The target is the RCK N-terminal domain of YjbQ, a putative Na(+)/H(+) antiporter from Bacillus subtilis. Its site spans helices and loops, mixing acidic and hydrophobic side chains.

Target sequence: KKTITFIGANQMTLPVTLELPEEEYDVRVVHVYQENAEEKLSESVFAVETISDYEHETLESLGIFETDILVVATGNEDMNADIALLAKDKGTERVIASVGSPEHEAALKEQGISIFSIL

Starting antibody Fv: VH: EVQLVQSGAEVKKPGESLKISCKGSGYDFLSYRIAWVRQMPGKGLEWMGMIYPLSLIARYSPSFQGQVTISADKSITTAYLQWSSLKASDTAMYYCARILDFYSNGLDYWGQGTLVTVSS VL: DIVMTQTPLSSPVTLGQPASISCRSSQSLLDDYGYNQLSWLQQRPGQPPRLLIYKASTRASGVPDRFSGSGAGTDFTLKISRVEAEDVGVYYCMQDVQEPNTFGGGTKVEIK

Structure prediction before any mutation:
């Protein structure tokens, strides 16, 4: 099985988790608590892990970057780009990030990071 | 211990270029943004901009956009503030400061400052 | 840009007495996580600024408990319960909810 980790539980990531074949993927979803996010968390098939923050030390301590595929979609594109670049620096093979600005897209594509273009 | 050590004071003439530095140590340089803050003589503090050390993307206050360049070299854990052509009005103390985290954005550690004097 | 207005501009205080500094913002500083993104900095004469308070009321590491921050939305207060000689300097509020980050004009605390 391939491991896939989602950073952010929201309208873009949760539907994708429901479509992943359970026999092919081990899915982990992490999310920082927000008032509005609790309603969306109740709709998930997979257990969503609520974490304290998306700071580098927190993500490293939780083994977030030790995954075959990492999807970064926190809702803040500056944060998404930063986490995605850290993941590549830490050796994550496949990284996908939600960014919209050309500046972020260029920085990420230079490092082989795929863009989650629906956002 | 977290330290930000800035390059020494500069005395320059109008029209000259200048690049001042801010070396971080005692922490994971890639995990924190660095801000630059100006303090003109006898005046308050002005946020100039900041840089993400991983992406090297810099953001600027509109007042400083096009006036300075903020950059970094992550291999030596150093951020830079640079002018291509100094003006007498650039005379000020310049501080670098570490941005606490994405959720707080407080400036938790400060460099000692670099005094830049620009005069004929 | 968010305008930050500090009052008073100068606060002469008798040693051992309290001081109170106000900071008002032109827009709410409340972020999506429920935090008020307001910091207080202290600049002693001849020194770089030092972080005292962040997120309106959280004391930074190593800051004495005589310093406290309060407030929400657009109105914030820094209090020094008993002013000591080393508290002389200029105090700034700063918002960090949006770019560009902006500072208040400063409040000079001095011993009378």
């Amino acid at each position: 099985k391939k491991t896939i980790t989602f950073i952010g539980a929201n309208q873009m990531t949760l539907p994708v988790t429901l479509e992943l074949p359970e026999e092919e993927y081990d899915v982990r979803v992490v999310h920082v608590y927000q008032e509005n996010a609790e309603e969306k968390l109740s709709e998930s098939v997979f257990a969503v892990e609520t974490i304290s923050d998306y700071e580098h030390e927190t993500l490293e301590s939780l083994g977030i970057f030790e995954t075959d595929i990492l999807v970064v979609a926190t809702g803040n594109e500056d944060m998404n780009a930063d986490i995605a670049l850290l993941a590549k620096d830490k050796g994550t093979e496949r990284v996908i990030a939600s960014v919209g600005s050309p500046e972020h897209e260029a920085a990420l594509k230079e490092q082989g990071i795929s863009i989650f273009s629906i956002l | 211990e977290v330290q930000l050590v800035q390059s020494g004071a500069e005395v320059k003439k109008p029209g000259e270029s200048l690049k001042i530095s801010c070396k971080g140590s005692g922490y994971d340089f890639l995990s924190y943004r660095i801000a630059w803050v100006r303090q003109m003589p006898g005046k308050g503090l002005e946020w100039m901009g900041m840089i993400y050390p991983l992406s090297l993307i810099a953001r600027y206050s509109p007042s400083f956009q096009g006036q300075v360049t903020i950059s970094a070299d992550k291999s030596i854990t150093t951020a830079y503030l640079q002018w291509s052509s100094l003006k007498a009005s650039d005379t000020a103390m310049y501080y670098c400061a570490r941005i606490l985290d994405f959720y707080s954005n407080g400036l938790d550690y400060w460099g000692q400052g670099t005094l830049v004097t620009v005069s004929s | 840009d968010i305008v930050m207005t500090q009052t008073p501009l100068s606060s002469p205080v008798t040693l051992g007495q309290p001081a109170s500094i106000s900071c008002r913002s032109s827009q709410s500083l409340l972020d999506d996580y429920g935090y008020n993104q307001l910091s207080w900095l202290q600049q002693r004469p001849g020194q770089p600024p030092r972080l005292l308070i962040y997120k309106a009321s959280t004391r930074a590491s190593g800051v004495p408990d005589r310093f406290s921050g309060s407030g929400a939305g657009t109105d914030f207060t820094l209090k020094i319960s008993r002013v000591e000689a080393e508290d002389v300097g200029v105090y700034y509020c700063m918002q960090d909810v949006q770019e560009p980050n902006t500072f208040g004009g400063g409040t000079k605390v001095e011993i009378k």

All structures and outcomes here are computed, and none has been checked by experiment. Numbering is sequential along each chain; antibody residues are marked VH or VL, and unmarked residues are the target's.

Initially, VH Phe102 in CDR-H3 lies against Met79 and Asp82, and VH Tyr103 against Asp53 and Glu55. CDR-H2 meets the helices, while CDR-L1 touches Val32 and Gln34.

What happens with VH Tyr32→His in CDR-H1 and VH Phe102→Arg?

Result: Predicted affinity is about unchanged, so the starting design remains the baseline. The arginine keeps a backbone hydrogen bond to Glu55, adding a salt bridge to Asp82 and a hydrogen bond to Tyr54's backbone. VH Ser31 loses His56, perhaps offsetting this. Neither residue at VH 32 makes steady contact.

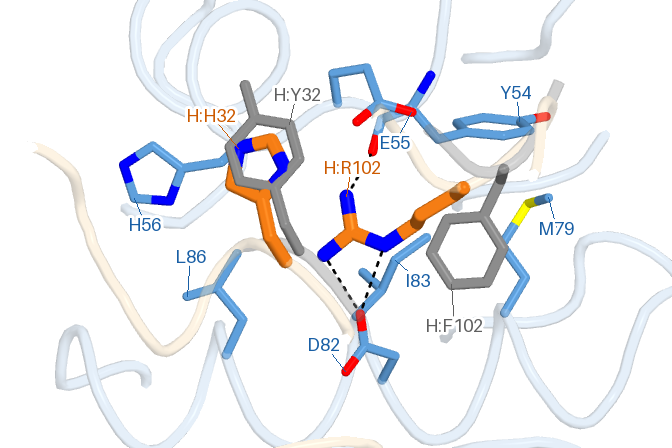
VH Phe102→Arg and Tyr32→His with Tyr54, Met79 and Asp82; old side chains are gray, new ones orange and target residues blue. In every panel, a dashed line is a polar contact in that particular model; the description keeps to bonds found in a majority of the models.

What if VH Phe102→Arg comes with VH Tyr103→Leu?

Result: The modelled interaction gets stronger, and this variant becomes the baseline. Arginine again pairs with Asp82. Leucine gives up tyrosine's hydrogen bond but settles against Val32, Asp53, Tyr54 and Met79. A compact hydrophobic side chain may suit this partly nonpolar patch beside the arginine.

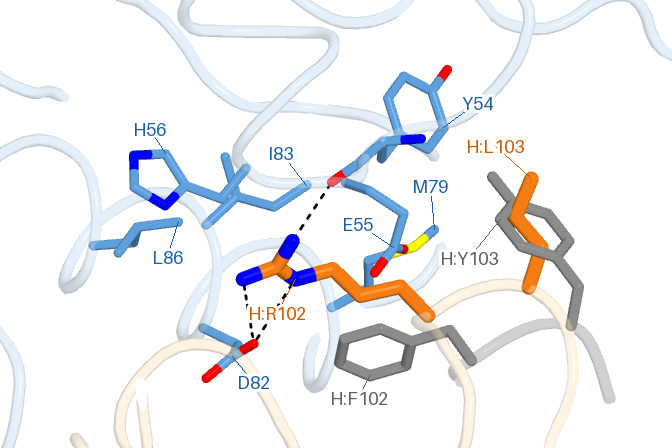
VH Phe102→Arg and Tyr103→Leu with Tyr54, Met79 and Asp82.

How do VH Arg102→Phe, VH Leu103→Gln and VL Gln37→Leu fare?

Result: The set is predicted to be harmless, but is not kept. Phenylalanine trades the salt bridge for packing that extends to His56 and Leu86, while glutamine hydrogen-bonds to Tyr54's backbone. These contacts may compensate for losses that include CDR-H2's hold on Asp78. VL 37 has no steady partner.

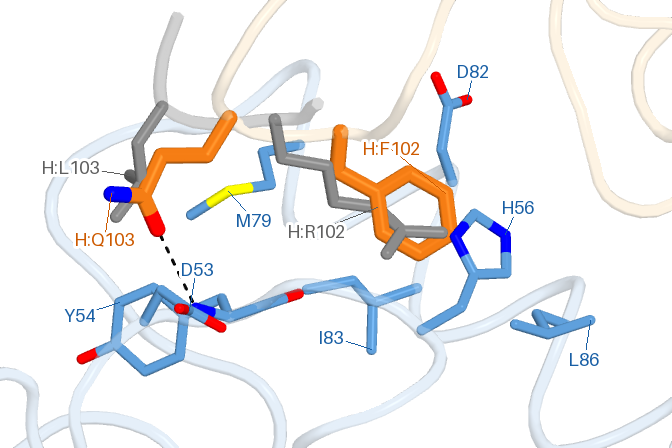
VH Arg102→Phe and Leu103→Gln with Tyr54, His56 and Leu86.

What about VH Tyr32→His with VL Asp32→Glu and VL Tyr35→Asn in CDR-L1?

Result: Predicted affinity rises slightly, and all three mutations join the baseline. VL Glu32 retains the backbone hydrogen bond with Glu35 and now touches Gln34, plausibly through its extra length. The other two positions make no steady contact, though they may still contribute.

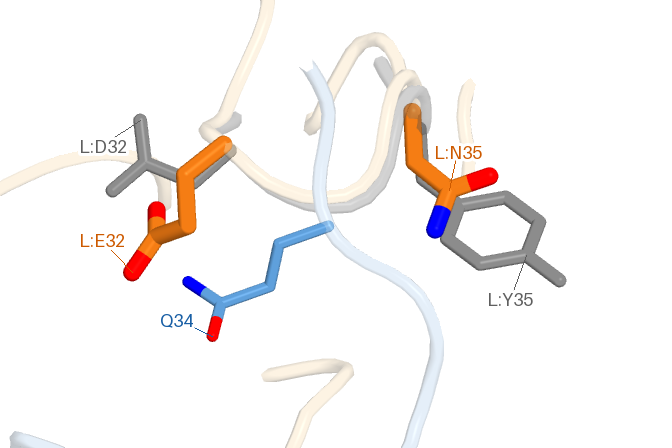
VL Asp32→Glu and Tyr35→Asn with Gln34.

What follows from VH Leu100→Arg and VH Ser104→Thr in CDR-H3?

Result: The modelled interaction probably gets weaker, so the baseline stays. Either residue at VH 100 only grazes Glu55, and VH 104 has no lasting contact. VH Asp28 and VH Ser31 lose hydrogen bonds to His56, suggesting an indirect effect.

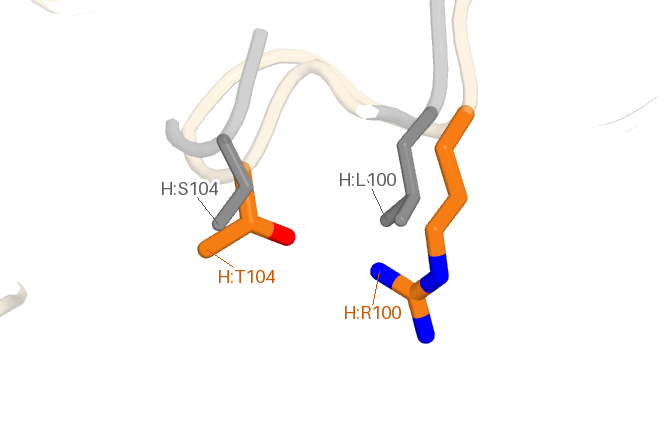
VH Leu100→Arg and Ser104→Thr, with no target residue close enough to draw.

How does the baseline respond to VH Arg102→Phe, VH Leu103→Tyr and VL Glu99→Ser?

Result: Predicted affinity falls, and the variant is dropped. The Asp82 salt bridge and leucine's contact with Val32 disappear, and tyrosine's hydrogen bonds to Tyr54 and Glu55 apparently cannot compensate. VL 99, in CDR-L3, makes no steady contact either way.

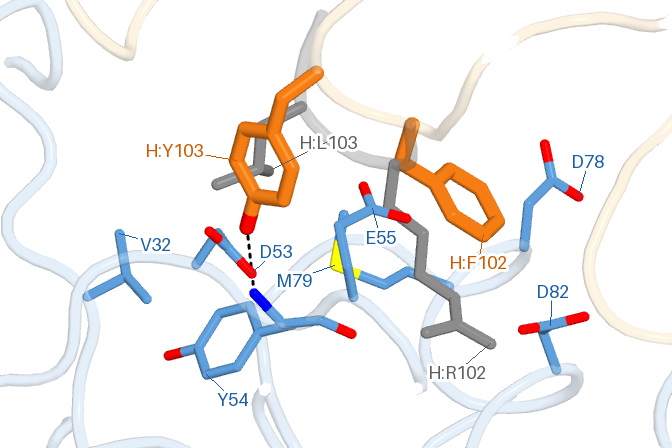
VH Arg102→Phe and Leu103→Tyr with Val32, Tyr54 and Asp82.

What do VH Gly106→Ala and VL Val97→Leu do?

Result: Predicted affinity holds about level, leaving the baseline in place. Neither CDR3 position steadily touches the target, before or after. VH Tyr52 gains a hydrogen bond to Asp78, but acidic VL Glu99 approaches that same aspartate, and the effects may cancel.

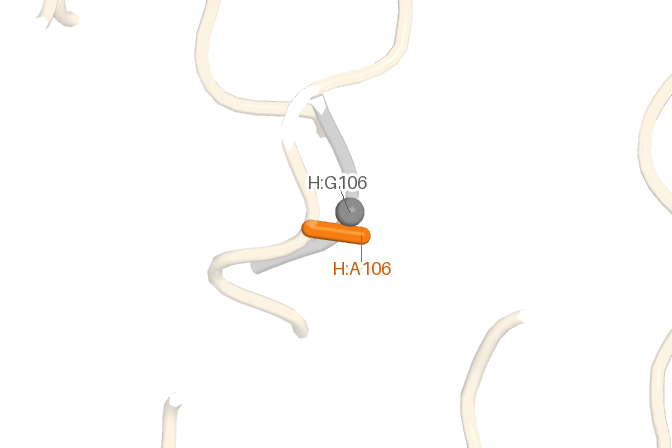
VH Gly106→Ala, with no target residue close enough to draw.

What comes of combining VH Ser31→Val, VH Ile57→Tyr, VH Arg102→Phe and VL Glu32→Arg?

Result: The combination is predicted to be very harmful and is discarded. The original residues contact His56, Glu103 and His104, the Asp82 region, and Gln34 and Glu35. The variant cannot be placed reliably on the target, so contacts cannot show which mutation is responsible.

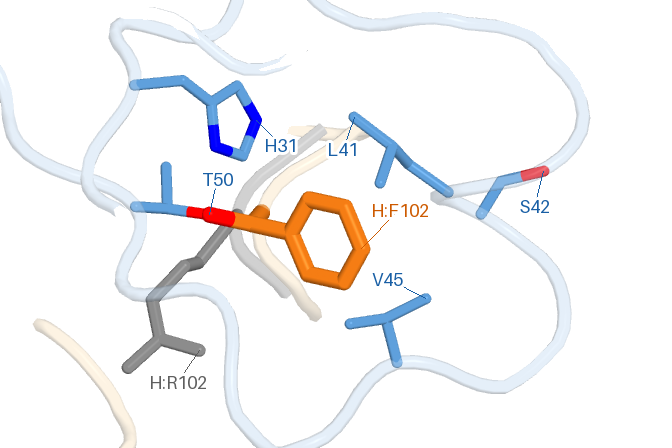
VH Arg102→Phe, with the baseline overlaid on the variant's pose, beside target residues His31, Leu41 and Val45.

And VH Tyr52→Asn, VH Arg102→Phe and VL Thr58→Asn?

Result: The modelled interaction is about as strong, and the baseline stands. Asp82 loses its salt bridge, but VH 52 exchanges packing for a hydrogen bond to it, possibly supplying a substitute polar partner. Phenylalanine rests against Asp78, Met79 and Asp82. VL 58, in CDR-L2, makes no steady contact.

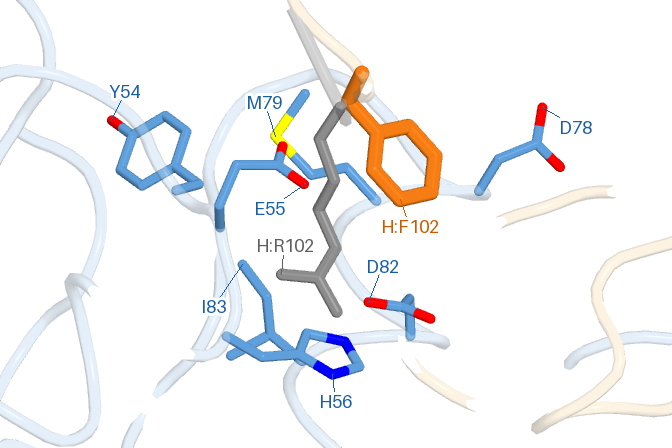
VH Arg102→Phe with Asp78, Met79 and Asp82.

Where do VH Arg102→Ser and VL Glu32→Arg lead?

Result: Predicted affinity falls sharply, and neither is kept. Serine hydrogen-bonds to Glu55 but loses the Asp82 salt bridge and the packing against Tyr54, Met79 and Ile83. The antibody shifts and loses hydrogen bonds to His56. VL Arg32 preserves glutamate's contacts, which points toward the short serine, although the charge reversal may also matter.

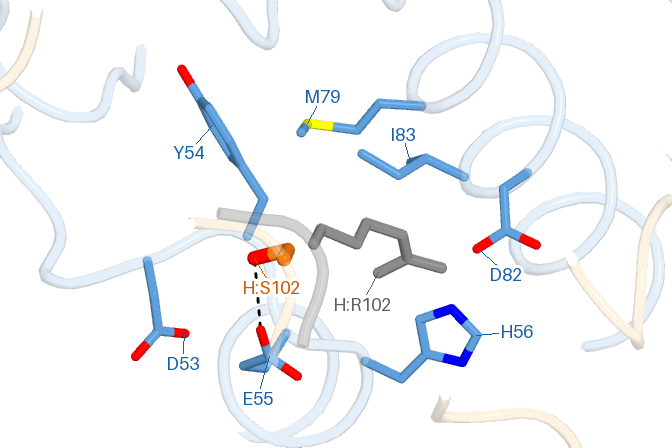
VH Arg102→Ser with Glu55, Met79 and Asp82.

What if VH Ile99→Val, VH Leu100→Arg, VH Ser104→Thr and VL Val97→Leu arrive together?

Result: This set is predicted to be helpful and enters the baseline. The contacts do not explain why: VH 100 still only brushes Glu55, and the others have no steady partner. Three of these mutations appear in earlier variants that bring no gain, so VH Val99 or the combination may adjust loop shape.

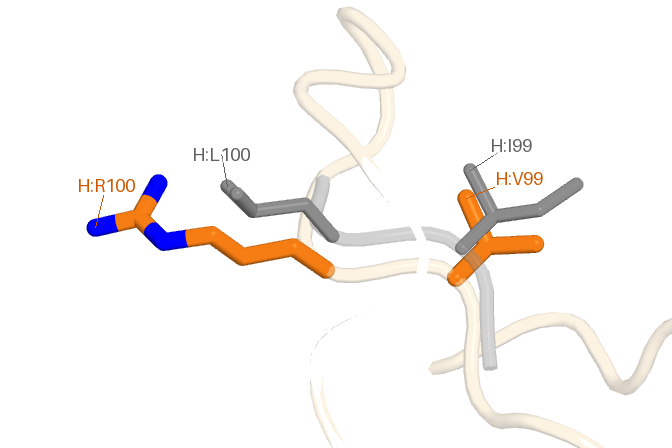
VH Leu100→Arg and Ile99→Val, with no target residue close enough to draw.

What is the effect of VH Arg102→Phe, VL Glu32→Asp and VL Gln37→Leu?

Result: The modelled interaction gets much weaker, and the baseline is retained. The mutations replace partners of Asp82 and Gln34, but without a dependable model of the complex, the new contacts are unknown.

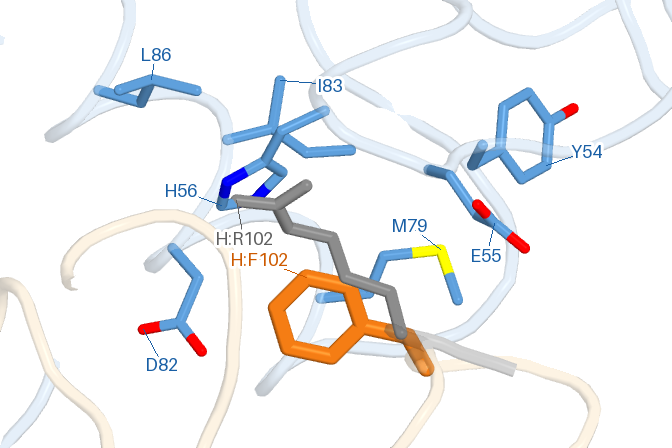
VH Arg102→Phe with Tyr54, Met79 and Asp82.

How about just VH Arg102→Phe and VL Glu32→Asp?

Result: The pair is predicted to be harmful and is set aside. Phenylalanine still touches Met79 but lacks arginine's salt bridge and hydrogen bonds, while aspartate loses Gln34. The milder decline suggests that VL Gln37→Leu adds harm in this setting, despite being tolerated in another.

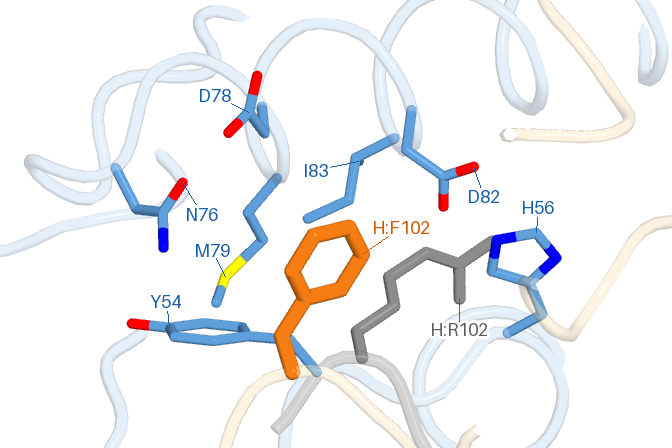
VH Arg102→Phe with Asp78, Met79 and Asp82.

What happens with VH Ser31→Leu and VH Tyr52→Lys?

Result: Predicted affinity falls steeply, so the baseline stays. Leucine presses against His56 and Leu86, which serine only skims, and lysine forms salt bridges with Asp78 and Asp82 where tyrosine packs. However, VH Leu54 loses Leu86, VH Ile57 loses His104, and VH Arg102 loses its hydrogen bond to Tyr54. The added charge pairs may come at the expense of the surrounding fit.

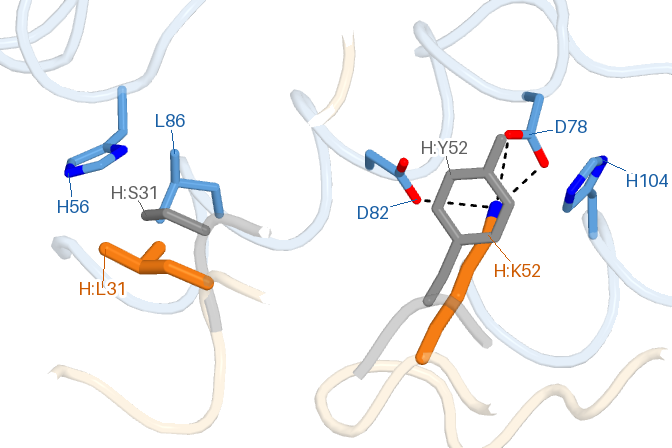
VH Tyr52→Lys and Ser31→Leu with His56, Asp78 and Asp82.

The best design carries VH Tyr32→His, Ile99→Val, Leu100→Arg, Phe102→Arg, Tyr103→Leu and Ser104→Thr, plus VL Asp32→Glu, Tyr35→Asn and Val97→Leu. Its predicted interaction is far stronger than the starting design's, and its interface is modelled with confidence.

Final sequence: VH: EVQLVQSGAEVKKPGESLKISCKGSGYDFLSHRIAWVRQMPGKGLEWMGMIYPLSLIARYSPSFQGQVTISADKSITTAYLQWSSLKASDTAMYYCARVRDRLTNGLDYWGQGTLVTVSS VL: DIVMTQTPLSSPVTLGQPASISCRSSQSLLDEYGNNQLSWLQQRPGQPPRLLIYKASTRASGVPDRFSGSGAGTDFTLKISRVEAEDVGVYYCMQDLQEPNTFGGGTKVEIK

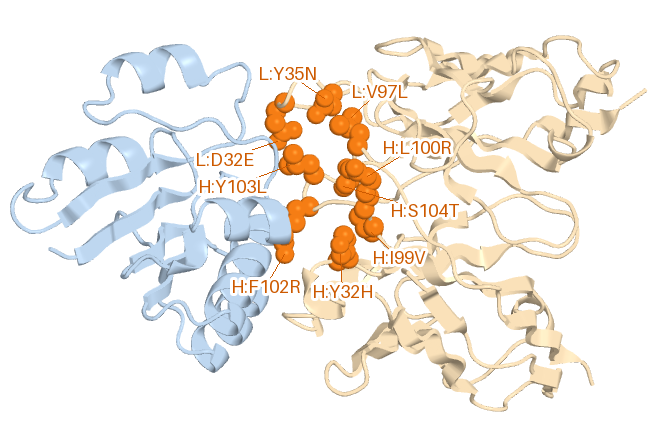
The whole final complex, with the target pale blue, the antibody pale orange and the changed side chains as orange spheres.

The predictions favor a long, positive side chain at VH 102, where arginine pairs with Asp82 while lying against Met79 and Ile83, beside a compact hydrophobic residue at VH 103 for Val32 and Met79. Around this center, they favor retaining aromatic VH Tyr52, the nonpolar packing of VH Leu54 and VH Ile57, and VH Arg59's salt bridge to Asp78. At the edges, VH Asp28 meets His56 and Lys90, while VL Glu32 and VL Tyr33 cover Gln34.

Phenylalanine at VH 102 at best breaks even with arginine. Variants with serine there, arginine at VL 32, or VH Lys52 together with VH Leu31 are strongly disfavored, although none of these mutations is tested alone. Overall, the predictions favor charge pairing that preserves nearby packing, and they can reward combined loop mutations that scarcely touch the target.